# Mutations in an antibody Fv designed against a stress-response A/B barrel protein

The target was the stress-response A/B barrel domain-containing protein from Dictyostelia: MSEQSLEHILFMQIKEDTSDTDIKRLTDCMEELKQLPGVLNISFGRNFSDRSGGYNWGYRVLFEKKSDLDFYGPHPIHEKLKAILNEVKSGPPLVCDYLVPKFPFNKY

The starting Fv, numbered sequentially along each chain, was: VH: QVQLVQSGAEVKKPGASVKVSCKAFGYTFTSYDIHWVRQAPGQGLEWVGWIIQNGRSAKYAQKFQGRVTMTRDTSISTAYMELSRLRSDDTAVYYCARLFEFGSSEYLDVWGQGTMVTVSS VL: DIQMTQSPSSVSASVGDRVTIACRASQDIIFFLNWYQQRPGKAPQLLIYAASRLQSGVPSRFSGSGSGTDFTLTINSLQPEDFATYYCQQNKRTPFTFGGGTKLEIK

Predicted structure:
Amino acid sequence: MSEQSLEHILFMQIKEDTSDTDIKRLTDCMEELKQLPGVLNISFGRNFSDRSGGYNWGYRVLFEKKSDLDFYGPHPIHEKLKAILNEVKSGPPLVCDYLVPKFPFNKY
Amino acid sequence: QVQLVQSGAEVKKPGASVKVSCKAFGYTFTSYDIHWVRQAPGQGLEWVGWIIQNGRSAKYAQKFQGRVTMTRDTSISTAYMELSRLRSDDTAVYYCARLFEFGSSEYLDVWGQGTMVTVSS
Amino acid sequence: DIQMTQSPSSVSASVGDRVTIACRASQDIIFFLNWYQQRPGKAPQLLIYAASRLQSGVPSRFSGSGSGTDFTLTINSLQPEDFATYYCQQNKRTPFTFGGGTKLEIK
Repeated sequence: MSEQSLEHILFMQIKEDTSDTDIKRLTDCMEELKQLPGVLNISFGRNFSDRSGGYNWGYRVLFEKKSDLDFYGPHPIHEKLKAILNEVKSGPPLVCDYLVPKFPFNKY
Repeated sequence: QVQLVQSGAEVKKPGASVKVSCKAFGYTFTSYDIHWVRQAPGQGLEWVGWIIQNGRSAKYAQKFQGRVTMTRDTSISTAYMELSRLRSDDTAVYYCARLFEFGSSEYLDVWGQGTMVTVSS
Repeated sequence: DIQMTQSPSSVSASVGDRVTIACRASQDIIFFLNWYQQRPGKAPQLLIYAASRLQSGVPSRFSGSGSGTDFTLTINSLQPEDFATYYCQQNKRTPFTFGGGTKLEIK
């Protein structure tokens, strides 16, 4: 059986003049995505590191298992998120995907 | 088969406008951005602009700003590029191309056959 | 805007030769670089994405390397069908500019 969950992490390039209204459109969509099967957590926040390389927002989805990304990717709510991102992004994200242990994390 | 089919060649006089169409087949049109790239005779490729999958936003290269409009009609899976106030140096083949995106990877994976636009007096 | 400079603008080579094409970005584009092949009279086709990843169906004699600002497309053991013009394109940030192209001619 698979004992591993998936960390799906994006460093995003969002235009500096992006309005609070457009950020809310993103976060509202992310709240809908949290309800999808296998989505354990979503976080999104402004990157305040001085070593950001121009990647001014972080986005993270923790999936219960790797295959949950296959359901998430084509989902209509995710397509809506991508469309909003395309309105406000200044370039493609950097993506970091890696597997983590499941059950010891439930204690932590 | 996934393909993009463009409208036919156009001959225009300076000062006119042209509207090129790009009809999509074999894929979910609303899931992909469309880019427009042109190529003058004997010259290289030049990025004109793009329109996002839902049609709410477009971006254009600076030299075309104010003369180009990109739109899409999702009911007929068709994208359009309209270029106004045509000049002789707008003579080129105009391509539409679909942007594939997966993670950090983005590239133009499917191209239309091209539409020759000739501007002459 | 990020400018892309390709060299050489043209090259003549024989079947079986190794050919190297260079592409330089005016700013750091990490690995956000694609290579396209355009045969005469045809639309461009993707060869390589993310600087070094071969598109499905592209022969293994094509390879890409580099990161940051300096990138290379290499064709090992040139075949007659490789007679084409090659373009790099950055996709770090709009406008997604192309290099000037390299025309590969068979001697």

All structures and binding outcomes here were predicted computationally, and none came from an assay.

## VH R56N + VL I30Y

With VH R56N + VL I30Y, predicted affinity decreased sharply. VH Arg56 had rested against target Glu87, close to the like-charged Arg25, and VL Ile30 had rested against target Tyr55. The mutant could not be placed reliably on the target, leaving the role of each mutation unclear. The starting Fv remained the parent sequence.

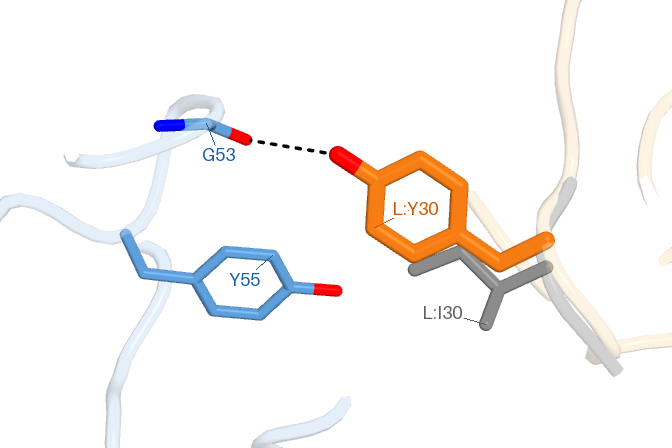
VL I30Y near target Gly53 and Tyr55, with the old side chain in gray, the new one in orange and target residues in blue. Throughout, dashed lines are the polar contacts of just the one model drawn; the text follows the consensus of the predictions, so the two can differ.

## VH N54W + VL N91Y

The VH N54W + VL N91Y design was far less likely to bind, by the model. VH Asn54 had only grazed target Ala83 and Glu87, as VL Asn91 had target Pro92. No dependable complex emerged, perhaps because one or both sites lacked room for an aromatic ring.

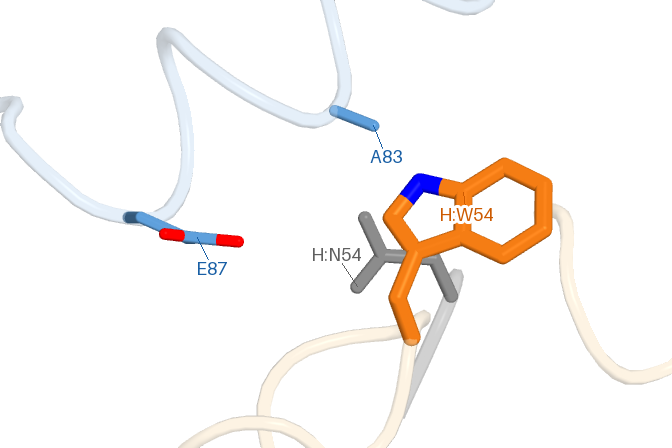
VH N54W beside target Ala83 and Glu87.

## VH S104L

VH S104L alone caused a large decrease in predicted affinity. In CDR-H3, Ser104 had hydrogen-bonded to the backbone of target Pro93 and Val95. Leucine is bulkier and has no hydroxyl to make those bonds, which probably explained why no clear binding mode was found.

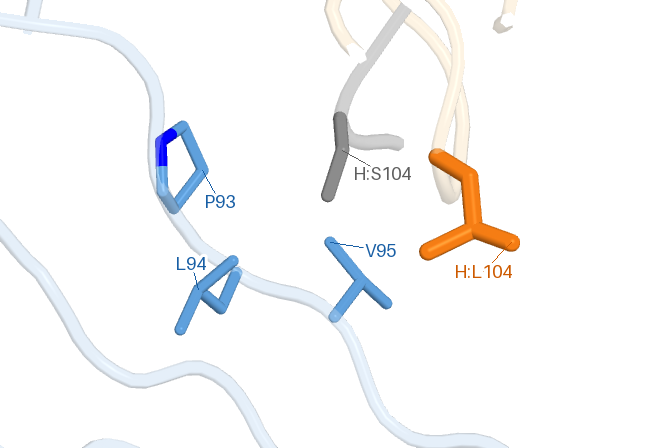
VH S104L beside target Pro93, Leu94 and Val95.

## VH N54M + VH S104V

Combining VH N54M + VH S104V also decreased predicted affinity greatly. The binding geometry again became uncertain. Valine is smaller than leucine but equally unable to replace the serine's hydrogen bonds, suggesting that the hydroxyl mattered, although VH Met54 may have contributed.

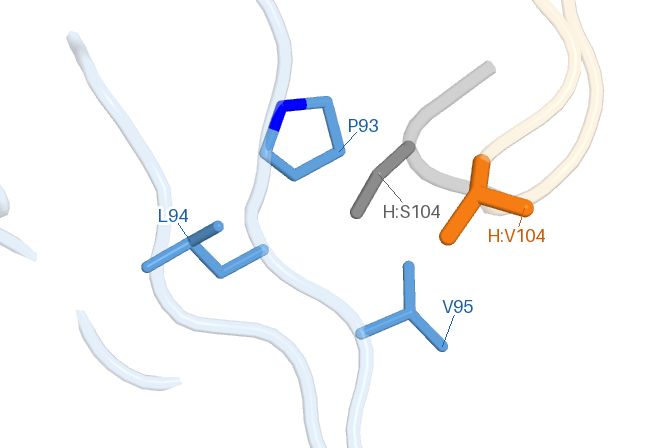
VH S104V with target Pro93, Leu94 and Val95.

## VH S31K + VL F96Y

By the model, VH S31K + VL F96Y made the Fv more likely to bind. VH position 31 had no persistent target contact before or after. VL Phe96 had none either, whereas tyrosine, longer by a hydroxyl, just reached target Gly91 and Pro92. So light a contact did not clearly explain the gain. Both mutations entered the parent sequence.

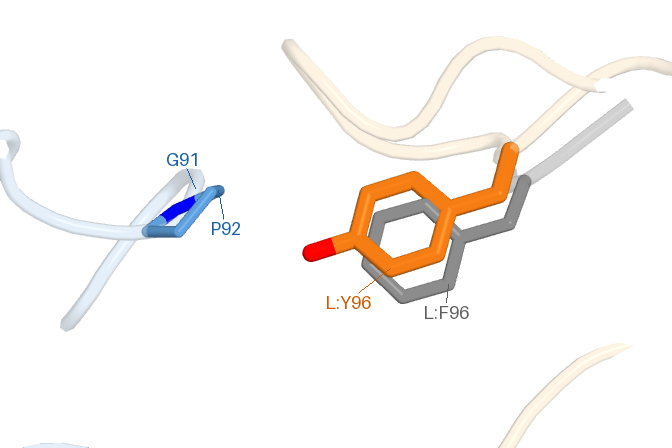
VL F96Y near target Gly91 and Pro92.

## VH I52Y + VH E101R

For VH I52Y + VH E101R, predicted affinity decreased steeply from that of the new parent sequence. VH Ile52 had lain against target Asn86 and Glu87, and VH Glu101 had formed a salt bridge with target Lys89. The mutant had no well-defined placement. Arginine plausibly repelled the lysine, and tyrosine may have crowded the target helix.

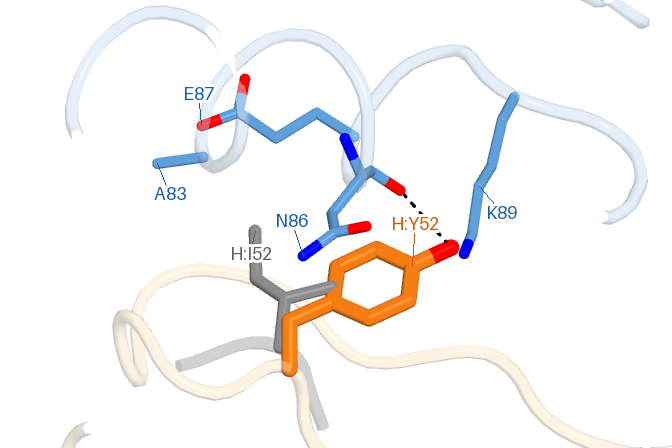
VH I52Y with target Ala83, Asn86, Glu87 and Lys89.

## VH D33Y + VH R56N

The VH D33Y + VH R56N design was less likely to bind, by the model. VH Tyr33 leaned on target Asn86, where aspartate had made a hydrogen bond. VH Arg56 had by now formed a salt bridge with target Glu87, but the shorter, neutral asparagine kept no stable contact. VH Gln53 also lost its packing against target Ala83.

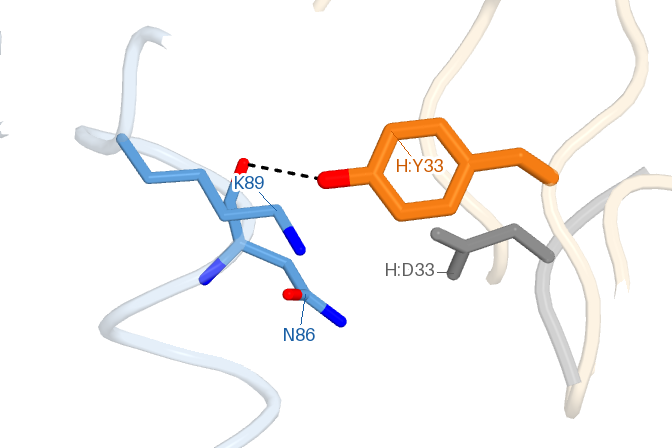
VH D33Y beside target Asn86 and Lys89.

## VH R56N + VL R93F

Pairing VH R56N + VL R93F decreased predicted affinity. VL Phe93 sat more closely against target Ser90 than arginine had, and VH Lys31 reached target Glu79. However, target Glu87 lost both its salt bridge and its contact with VH Ser57. VH Trp50 also parted from target Lys89, and VL Lys92 lost its backbone hydrogen bond to target Gln13. These losses apparently outweighed the added packing.

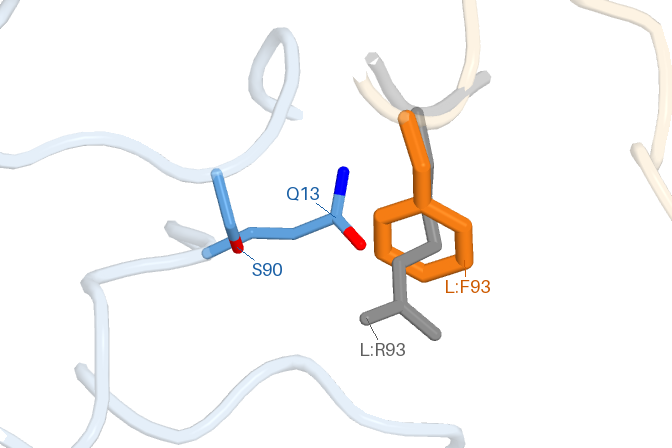
VL R93F near target Gln13 and Ser90.

## VH S57K + VL I30F

VH S57K + VL I30F left predicted affinity essentially unchanged. VL Phe30 kept the contact with target Tyr55 and added Leu94. VH Lys57 still lay against target Glu87 and hydrogen-bonded to its backbone, while VH Asn54 gained a hydrogen bond to the same residue. Repulsion between the new lysine and nearby target Lys15 may have offset these additions. Neither mutation was retained.

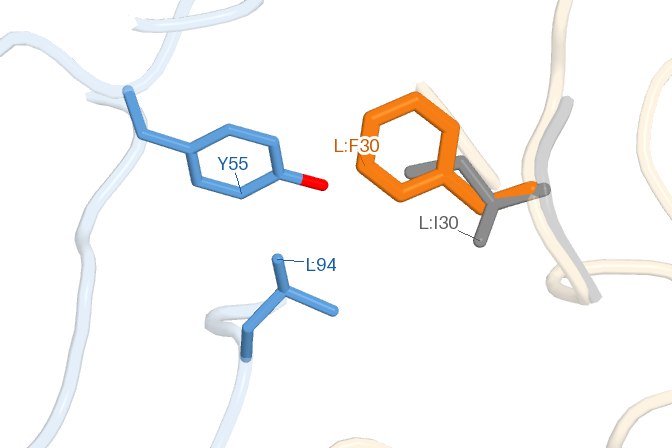
VL I30F beside target Tyr55 and Leu94.

## VH I52F + VH R56Q

With VH I52F + VH R56Q, the Fv was less likely to bind, by the model. VH Phe52 preserved packing against target Asn86 and Glu87, but VH Gln56 only brushed Glu87, without a salt bridge. VH Gln53 and Ser57 lost their contacts with the target helix, although VL Lys92 gained a hydrogen bond to target Gln13. The missing charge, the larger side chain at VH position 52, or both could have been responsible.

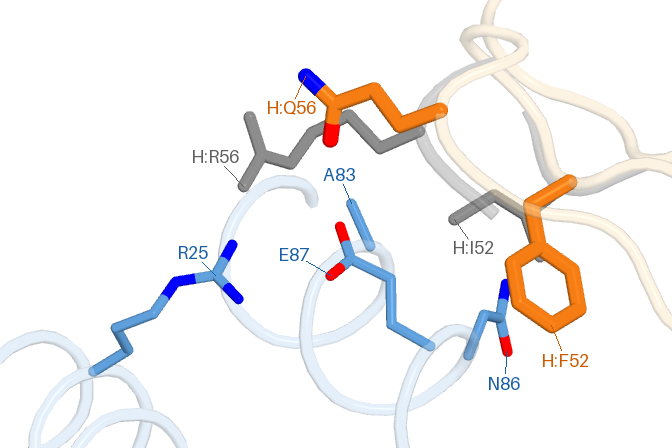
VH I52F + VH R56Q with target Arg25, Ala83, Asn86 and Glu87.

## VH I52T

The single mutation VH I52T increased predicted affinity. Threonine maintained isoleucine's contacts with target Asn86 and Glu87. Nearby, VH Asp33 gained packing against Asn86, and VH Asn54 gained both packing and a hydrogen bond with Glu87. A smaller, more polar side chain may have let its neighbors settle onto this polar helix face. The mutation joined the parent sequence.

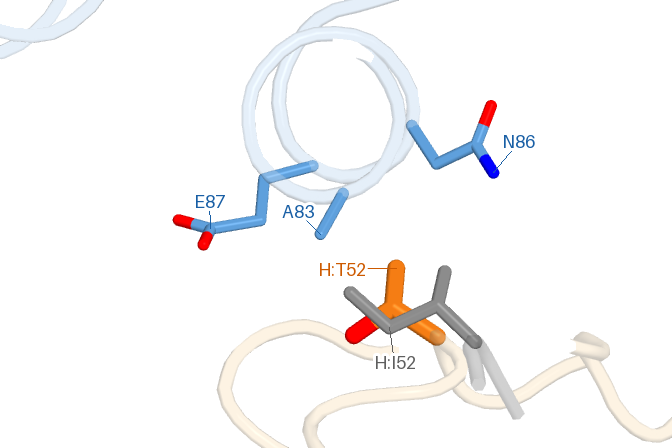
VH I52T beside target Ala83, Asn86 and Glu87.

## VH D33N + VH S57V

Adding VH D33N + VH S57V increased predicted affinity further. VH Asn33 touched target Asn86 more lightly than aspartate had, and VH Val57 took over serine's packing against target Glu87. Packing was lost between VH Trp50 and target Lys89, and between VH Asn54 and target Glu87. The contacts therefore did not account for the improvement, and neither mutation could be credited alone. Both were carried forward.

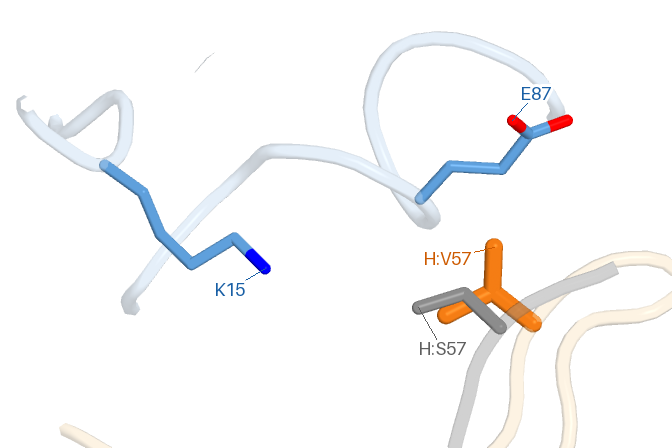
VH S57V near target Lys15 and Glu87.

## VL N91V

The VL N91V design was about as likely to bind as the parent sequence, by the model. Valine, like asparagine, only skimmed target Pro92, suggesting that polarity mattered little here for side chains of similar size. The mutation was not kept.

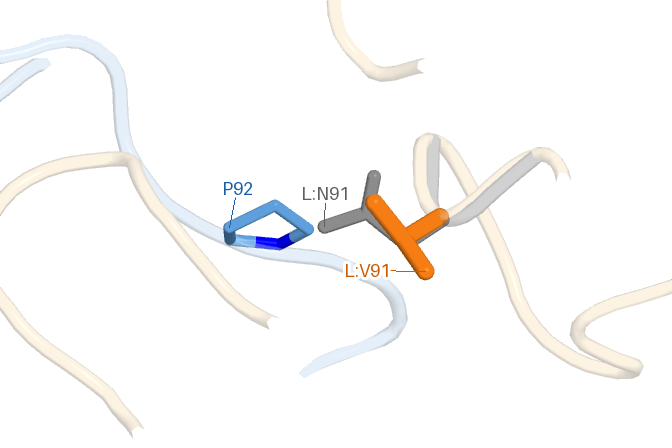
VL N91V beside target Pro92.

## VL R93Q

After VL R93Q, predicted affinity stayed about level. VL Arg93 had rested on target Ser90, whereas glutamine made glancing contacts with Ser90 and Gly91. The positive charge seemed dispensable beside these uncharged loop residues, but the parent sequence was unchanged.

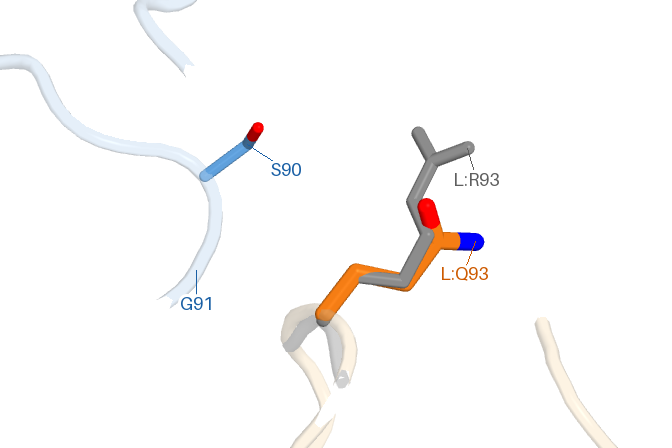
VL R93Q near target Ser90 and Gly91.

## VH K59Q

VH K59Q made no appreciable difference to predicted affinity. VH Lys59 had hydrogen-bonded to the backbone of target Lys89 while lying near target Lys15, which glutamine merely brushed. The lost bond and the relief of charge repulsion may have canceled out. The mutation was not adopted.

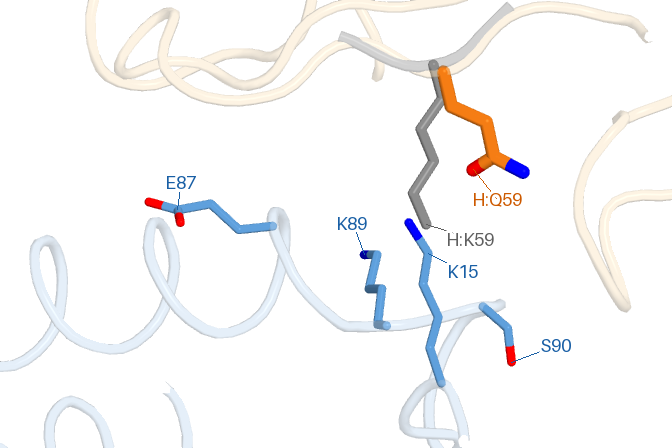
VH K59Q with target Lys15, Glu87, Lys89 and Ser90.

## VH S31K + D33N + I52T + S57V with VL F96Y

The best design overall carried these five mutations and was, by the model, far more likely to bind than the starting Fv.

Its sequence was: VH: QVQLVQSGAEVKKPGASVKVSCKAFGYTFTKYNIHWVRQAPGQGLEWVGWITQNGRVAKYAQKFQGRVTMTRDTSISTAYMELSRLRSDDTAVYYCARLFEFGSSEYLDVWGQGTMVTVSS VL: DIQMTQSPSSVSASVGDRVTIACRASQDIIFFLNWYQQRPGKAPQLLIYAASRLQSGVPSRFSGSGSGTDFTLTINSLQPEDFATYYCQQNKRTPYTFGGGTKLEIK

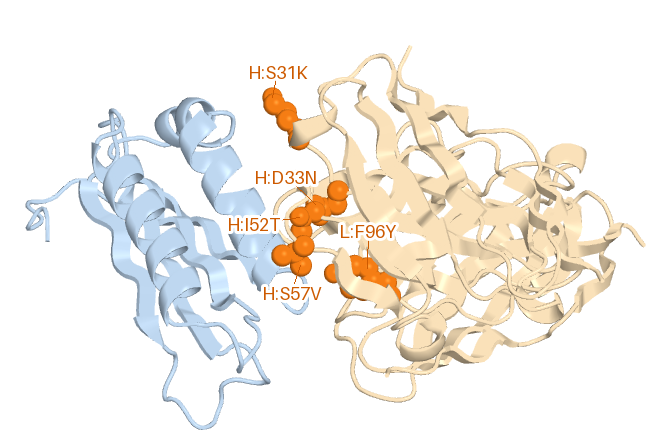
The whole final complex, with the target in pale blue, the Fv in pale orange and side chains that differ from the start as orange spheres.

## What the predictions favored

Along the target helix bearing Ala83, Asn86 and Glu87, the interface rested on VH Trp50, Thr52, Gln53, Asn54, Arg56 and Val57. The predictions favored compact, polar threonine at VH position 52, the only gain traced to a single mutation, and VH Asn33 with Val57 as a pair. VH Arg56 appeared worth keeping for its salt bridge to target Glu87: every design replacing it had lower predicted affinity, though each carried a second mutation.

In CDR-H3, the favored arrangement placed acidic Glu101 and Glu106 against target Lys89, and a small hydroxyl side chain, Ser104, against the backbone of target Pro93 and Val95. Hydrophobic VL Ile30, Phe31 and Phe32 covered target Tyr55, Pro92 and Leu94, while VL Lys92 and Thr94 used their backbones to bond with target Gln13 and Ser90.

The predictions argued against aliphatic replacements for VH Ser104. Less certainly, because the mutations came in pairs, they disfavored a positive charge at VH position 101 and aromatic rings at VH positions 33, 52 and 54 or VL position 91.